# Mutating a minibinder against a flavin reductase-like protein

The target is a flavin reductase like domain-containing protein from Mycoplasmatota: MTLHAFNAGCNIIGVRKNETNYGMCCAWAQMLDYDRIGMLLGAQSKTGSILAPGDIVGVSALAAGQKAIADRLGDGHSGKIDKFSTVLHTIESTAILVDGARVKMICEVVDVMRLPAIEADRFVVMKVRRFEQDEKRDFLSAYYD

The starting design is a minibinder of 63 residues: GLSNMSPKARRFYKKLARLIKSFENFLESGESNPLTEEQKATLRKVISNYKELLEEMEEEAAQ

Structure prediction before any mutation:
């Protein structure tokens, strides 16, 4: 089965570290190889700053109809409340996966590159360890509708 | 042209164009920010993928 993780959509990265759920919505995700993905994680969330090589994280490419979840995880309420408390999710080890997503991946962080430019963002390269994809569902688009 | 894009698509397109330049600048900063050959290959792939997406958006707007 060939992984097709992204189609210019909205993607949730989620990880549980030290009894805290971290997550954010990211539109800037791409496949880099058959088992490699990259995500540009904006500095507006602590998620990028707490990731390190070896971490196991969840990445979920949202399905059409899951815009409310994208909004919830993209909200500027970082540090207030567990953003996943109102989102149907599954935790596997430290990885947080969004139920019903078009694609769900368990990933290992392999590199974190700090961009010196416009947003102090982190470009995170990950190896996909396992995945599940529902080819009957459309991707939520980052720029259509 | 770009005038055929929705406001949301146009904002995404402009951000994508800025990101391409940001990644290109990061790749070119090697002396002040040494990158491994694996990191350089990764960044070249990222840039290539984003340029393809940018071209796809331009083609869609032209239809």

The site centres on target strands bearing hydrophobic Leu32, Leu40, Met113, Phe123 and Val125 beside polar Gln30. Target loops add Leu115, Pro116 and the aromatic Trp28, Tyr143 and Tyr144. The binder lays its first and third helices across this surface.

All structures and changes in binding described here are computed, not measured. Mutated residues always belong to the binder, and the partners they touch to the target.

## Round 1: Phe26Ile and Val46Thr

Phe26, in helix 1, rests against Met113, Leu115 and Pro116; Val46, in helix 3, meets Gln30 and Phe123. The variant scores far below the starting design. The model cannot place it reliably, leaving no contacts to explain the loss.

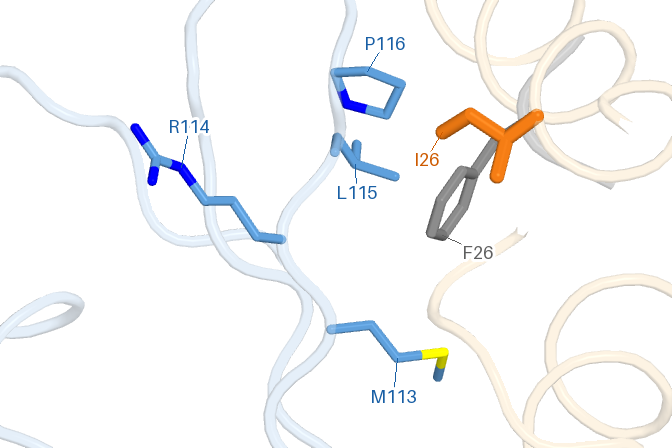
Phe26Ile overlaid on the earlier pose near target Met113, Leu115 and Pro116, with the old side chain gray, the new one orange and the target's residues blue. These views use one predicted model apiece and draw its polar contacts as dashes; the text follows the consensus of the predictions, so the two can differ.

## Round 2: Leu19Arg and Phe23Asn

In helix 1, Leu19 touches Trp28 and Leu40, while Phe23 covers Leu40, Leu115 and Phe123. The modelled interaction gets weaker. Arg19 keeps its neighbours and adds a salt bridge to Glu119, but Asn23 only grazes Ile118. The charge pair probably cannot repay the lost hydrophobic cover, and the starting design stays.

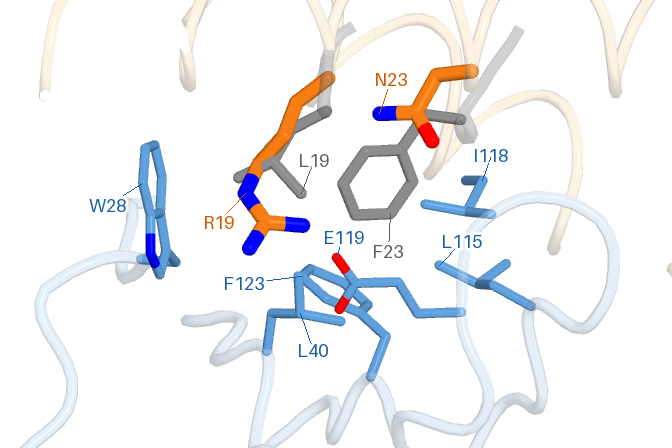
Leu19Arg and Phe23Asn with target Trp28, Leu40, Glu119 and Phe123.

## Round 3: Phe26Ile, Leu35Phe, Thr42Ile and Glu56Gln

Phe26 covers Met113, Leu115 and Pro116, and Thr42 in helix 3 just reaches the hydrophobic strands. Leu35 in the binder's loop and Glu56 in helix 3 lack steady partners. This combination comes out ahead in the prediction and becomes the best design so far.

Phe35 takes over the former partners of Phe26, while Ile26 meets Leu115 and Ala117. Ile42 settles against Leu32 and Val125, and Gln56 brushes Tyr143. The new ring may compensate for the one removed, and isoleucine should suit the nonpolar strands better than threonine, but no single mutation can be credited.

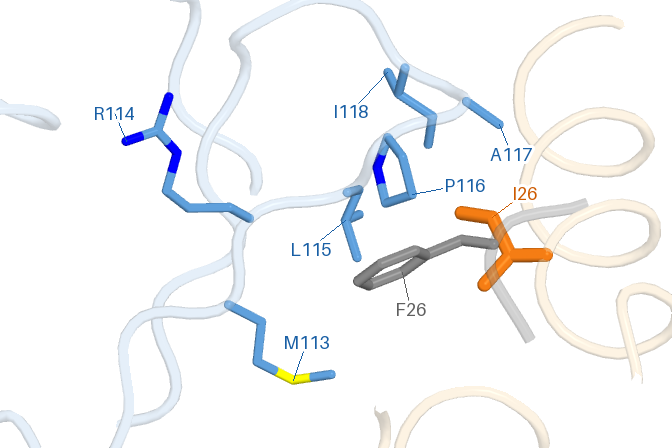
Phe26Ile beside the target segment from Met113 to Ile118.

## Round 4: Ile42Phe, Tyr50Val, Gln56Met and Glu60Phe

Along helix 3, Ile42 contacts Leu32 and Val125, Tyr50 contacts Trp28 and Gln30, Gln56 skims Tyr143, and Glu60 hydrogen-bonds to Tyr143 and Tyr144. The result is a far poorer predicted binder than the round 3 design. No dependable pose emerges; losing the Tyr50 ring is one possible cause among several.

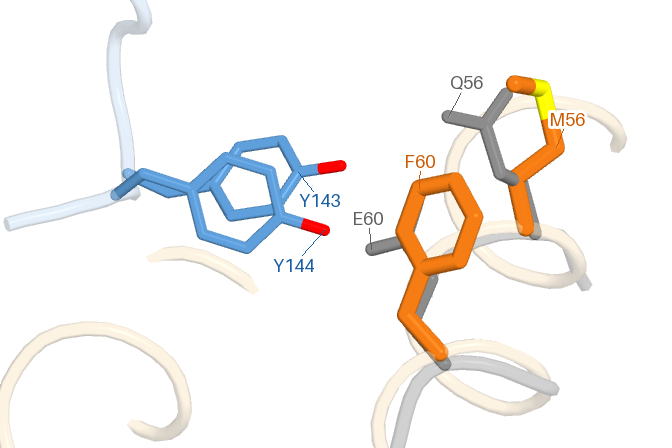
Glu60Phe and Gln56Met overlaid on the earlier pose near target Tyr143 and Tyr144.

## Round 5: Ala9Leu and Asn49Gly

Ala9, in helix 1, touches Tyr143. Asn49, in helix 3, hydrogen-bonds to Gln30 and the Met31 backbone. The pair falls far behind in the prediction. Leu9 reaches both Tyr143 and Tyr144, but Gly49 makes neither bond. Glycine also tends to destabilize helices, so it is a plausible cause, though the bulkier Leu9 may contribute.

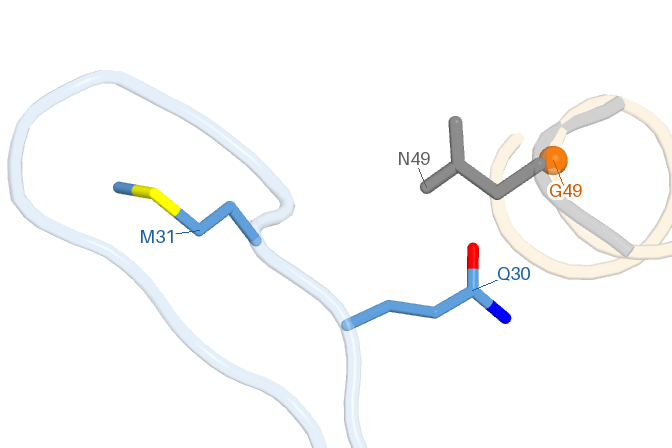
Asn49Gly facing target Gln30 and Met31.

## Round 6: Glu31Ala, Phe35Tyr, Thr36Ser and Gln56Lys

Phe35 lies on Met113, Leu115 and Pro116, and Gln56 grazes Tyr143. Glu31 in helix 2 and Thr36 in the loop have no lasting contacts. Predicted binding hardly changes, and the mutations are not kept. Tyr35 trades the Pro116 contact for a hydrogen bond to the Arg114 backbone, perhaps an even exchange; the other three stay peripheral.

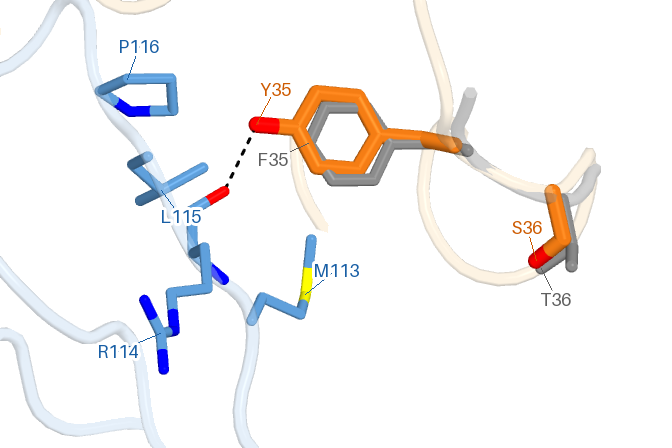
Phe35Tyr and Thr36Ser with target Met113, Arg114, Leu115 and Pro116.

## Round 7: Ile42Asn and Met57Trp

Ile42 sits against Leu32 and Val125, and Met57, late in helix 3, against Tyr143. By the model, this variant is much less likely to bind. Trp57 adds a hydrogen bond to Tyr143 while binder Glu60 loses its bond to that residue, and Asn42 gives up Val125. A polar amide probably suits this hydrophobic patch poorly, although tryptophan's bulk could also matter.

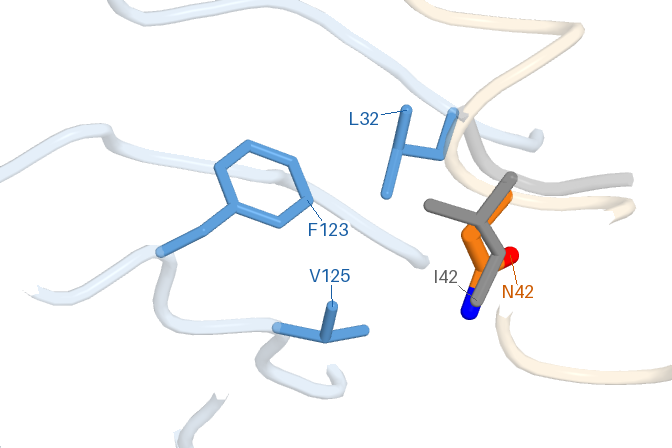
Ile42Asn among target Leu32, Phe123 and Val125.

## Round 8: Leu43Ile and Lys45Arg

In helix 3, Leu43 leans on Met113 and Lys45 on Leu32. The variant scores about level with the best design so far, which is retained. Both contacts survive, and Arg45 adds a hydrogen bond to the Leu32 backbone. Preserving one residue's hydrophobicity and the other's charge seems to preserve their roles.

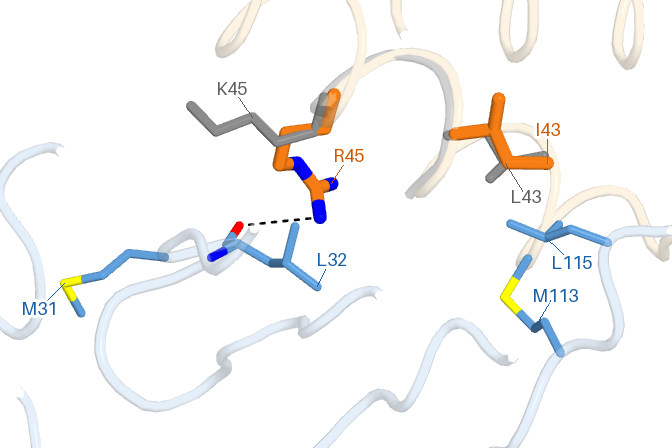
Lys45Arg and Leu43Ile near target Leu32 and Met113.

## Round 9: Leu16His, Leu19Val, Ile42Leu and Asn49Asp

Leu16 and Leu19 both meet Trp28, Ile42 meets Leu32 and Val125, and Asn49 bonds to Gln30 and Met31. The modelled interaction becomes much weaker.

Asp49 keeps the Gln30 bond but loses the Met31 backbone, possibly because aspartate lacks asparagine's hydrogen-bond donor. Val19 and Leu42 retain their partners. His16 hydrogen-bonds to Trp28, yet binder Phe12 and Lys15 lose contact with that ring, suggesting disturbed packing.

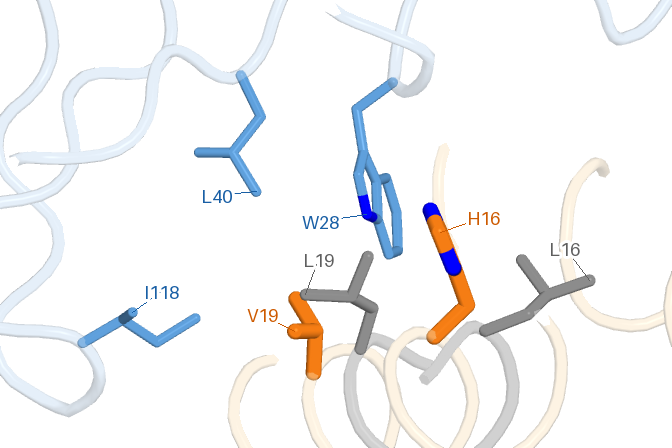
Leu19Val and Leu16His with target Trp28, Leu40 and Ile118.

## Round 10: Ala9Leu and Phe35Tyr

Ala9 faces Tyr143, and Phe35 covers Met113, Leu115 and Pro116. Together the mutations score below the best design so far. Leu9 gains no partner, while Tyr35 bonds to the Arg114 backbone but loses Leu115 and Pro116. Tyr35 is tolerated in round 6, so suspicion leans toward Leu9. Both variants carrying it also lose the contact between binder Leu53 and target Ala8.

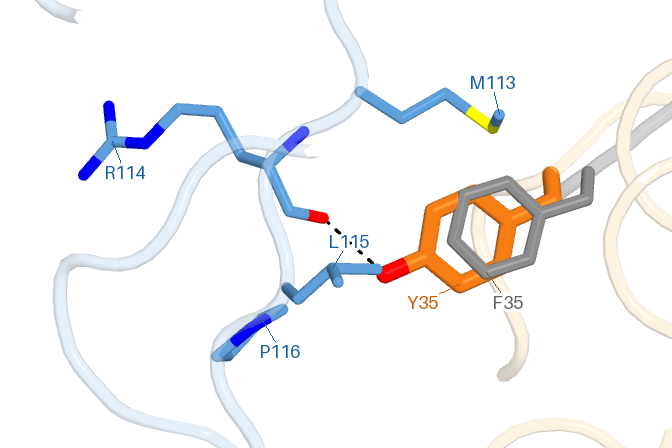
Phe35Tyr beside target Met113, Arg114, Leu115 and Pro116.

## Round 11: Phe12Leu and Lys15Arg

In helix 1, Phe12 spans Trp28, Ala142 and Tyr143, and Lys15 lies along Trp28. The prediction puts the variant far behind. Leu12 keeps the same partners and Arg15 adds salt bridges to Glu119 and Asp121, so the local contacts do not explain the drop. Leucine may fill this aromatic corner less well than a flat ring.

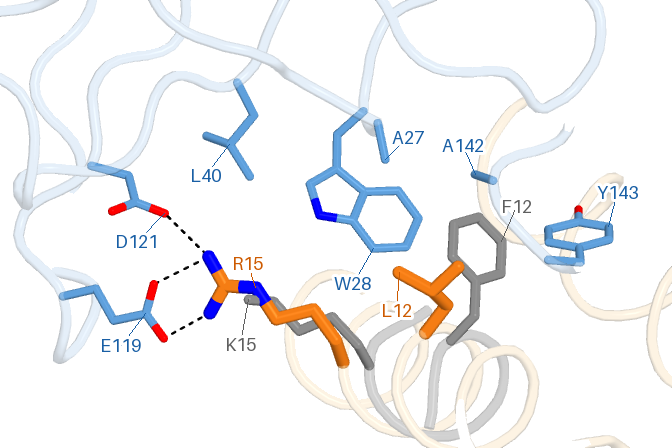
Phe12Leu and Lys15Arg with target Trp28, Glu119, Asp121 and Tyr143.

## Round 12: Lys15Ile, Phe23Ile, Leu43Trp and Tyr50Ile

Lys15 touches Trp28, Phe23 touches Leu115 and Ile118, Leu43 meets Met113, and Tyr50 meets Trp28 and Gln30. A much poorer predicted binder results, with no trustworthy placement on the target. Removing two rings and inserting a larger one elsewhere may spoil the fit, even though every replacement is hydrophobic.

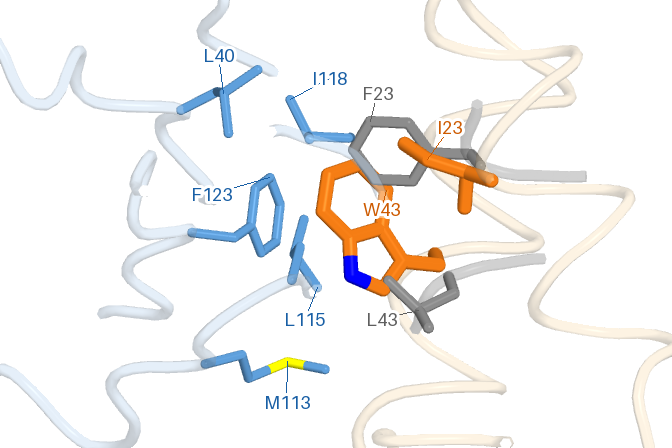
Leu43Trp and Phe23Ile overlaid on the earlier pose near target Met113, Leu115 and Phe123.

## Round 13: Ser22Leu and Glu60Leu

Ser22, in helix 1, contacts Ile118, and Glu60 hydrogen-bonds to Tyr143 and Tyr144. The prediction is essentially unchanged, so the round 3 design stays. Leu22 still meets Ile118, while Leu60 has no steady partner. The Glu60 bonds may be worth little, unless Leu22 offsets their loss.

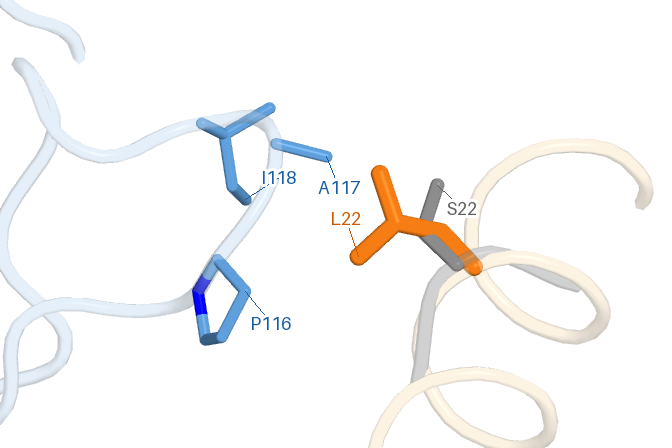
Ser22Leu next to target Pro116, Ala117 and Ile118.

## Round 14: Pro34Leu and Val46Thr

Pro34, in helix 2, has no regular target contact, and Val46 rests on Gln30 and Phe123. The modelled interaction gets stronger, making this the best design so far.

Thr46 keeps both partners, and Leu34 just brushes Pro116. Binder Glu31 now reaches target Pro116, binder Ile42 adds target Phe123, and binder Leu43 shifts from target Met113 to Leu115. Replacing the rigid proline may let this region settle differently, and threonine may suit a partly polar site. Val46Thr also appears in round 1's large loss, so its own contribution is uncertain.

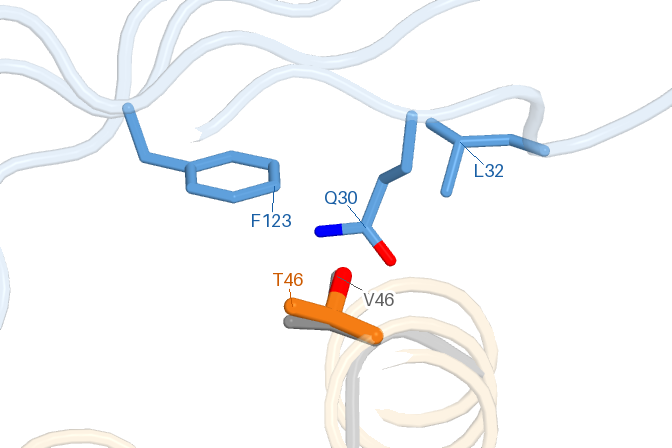
Val46Thr with target Gln30, Leu32 and Phe123.

## Round 15: Ile26Phe, Glu31Leu, Ile42Thr and Thr46Val

Ile26 touches Leu115 and Pro116, and Glu31 touches Pro116. Ile42 covers Leu32, Phe123 and Val125, while Thr46 meets Gln30 and Phe123. The variant scores below the round 14 design. Phe26 adds Ala117 and Val46 holds its partners, but Leu31 only skims Pro116 and Thr42 keeps just Leu32. Thinner hydrophobic cover of the strands is a likely contributor.

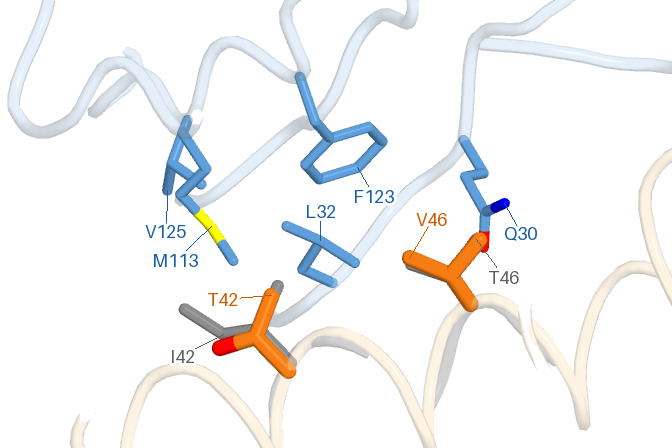
Ile42Thr and Thr46Val over target Gln30, Leu32, Phe123 and Val125.

## Round 16: Gln39Glu and Lys45Gln

Gln39, early in helix 3, hydrogen-bonds to Asp111 and touches Met113; Lys45 lies on Leu32. The model finds little difference, and neither mutation is carried forward. Glu39 brings a negative charge close to acidic Asp111, and binder Asn49 loses its bond to target Met31. A new hydrogen bond from Gln45 to the Leu32 backbone and extra packing on target Met113 may balance these costs.

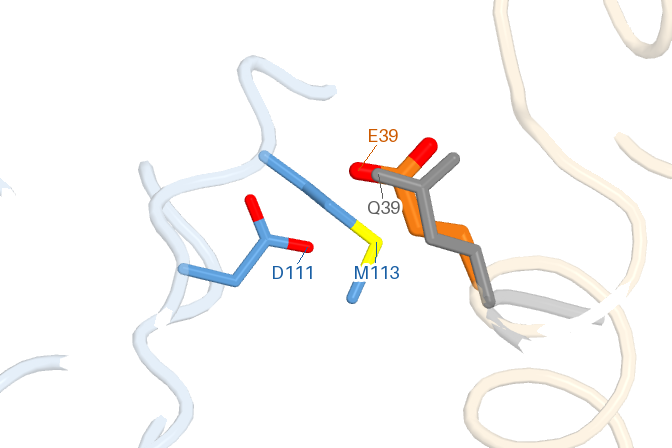
Gln39Glu beside target Asp111 and Met113.

## Round 17: Glu31Gln, Ile42Phe, Tyr50Phe and Gln56Asn

Glu31 meets Pro116, and Ile42 meets Leu32, Phe123 and Val125. Tyr50 now only grazes Trp28, Gln30 and Leu40, as Gln56 does Tyr143. The variant roughly ties in the prediction, leaving the round 14 design in place.

Gln31 keeps Pro116, Phe42 keeps Leu32 and Val125, Phe50 rests on Gln30, and Asn56 has no steady partner. Phe42 can evidently be accommodated, which suggests that round 4's loss involves its other mutations.

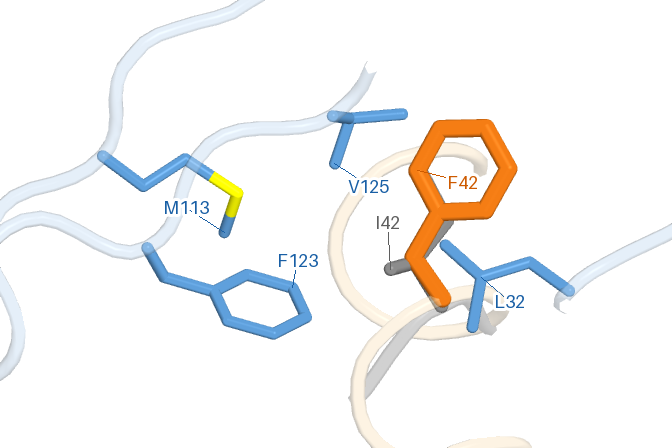
Ile42Phe among target Leu32, Met113, Phe123 and Val125.

## Round 18: Ile26Val, Gln39Met, Tyr50Arg and Glu60Lys

Ile26 lies on Leu115 and Pro116, Gln39 bonds to Asp111, Tyr50 skims Trp28, Gln30 and Leu40, and Glu60 bonds to Tyr143 and Tyr144. Binding becomes far less likely, by the model. With no reliable pose the cause stays open, although all three variants lacking an aromatic residue at position 50 share this fate.

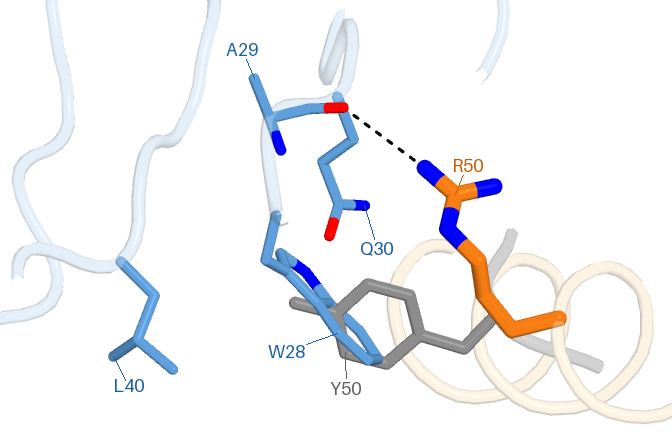
Tyr50Arg overlaid on the earlier pose near target Trp28, Gln30 and Leu40.

## The final design and what the target wants

The best design overall is that of round 14, a better predicted binder than the start. It carries Phe26Ile, Pro34Leu, Leu35Phe, Thr42Ile, Val46Thr and Glu56Gln: GLSNMSPKARRFYKKLARLIKSFENILESGESNLFTEEQKAILRKTISNYKELLEQMEEEAAQ

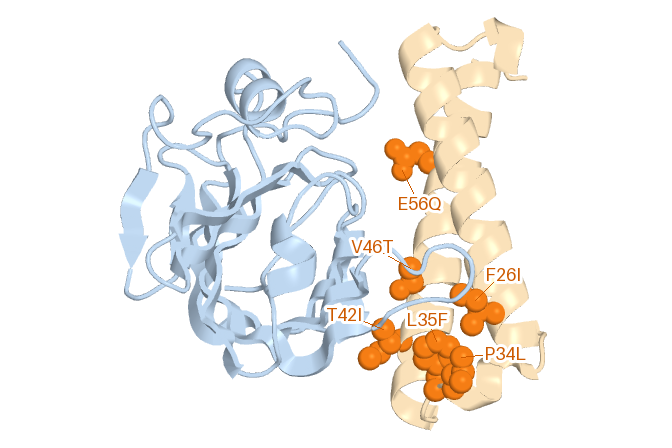
The final complex, with the target pale blue, the binder pale orange and side chains that differ from the start as orange spheres.

Every round changes several residues, so preferences at single positions are inferences. The predictions favor broad hydrophobic cover of the target's strands and adjoining loop. Binder position 42 suits isoleucine, with phenylalanine tolerated, against target Leu32 and Val125. An aromatic residue at binder position 35, alongside Ile26, covers the target's Met113 to Pro116 segment. Binder Leu34 and Thr46 are favored as a pair.

The predictions also favor keeping binder Phe12, Leu16 and Leu19 around target Trp28, together with the binder's hydrophobic Phe23, small Ala9 and a ring at position 50. The polar residue that appears most worth preserving is binder Asn49, whose amide bonds to target Gln30 and Met31. Binder position 45 accepts other long polar side chains.

The variants that fall behind argue against small polar residues at binder positions 23 and 42, glycine or aspartate at 49, and removing the rings at 12 or 50. Added salt bridges do not rescue predicted binding in either variant that gives up an aromatic ring alongside them.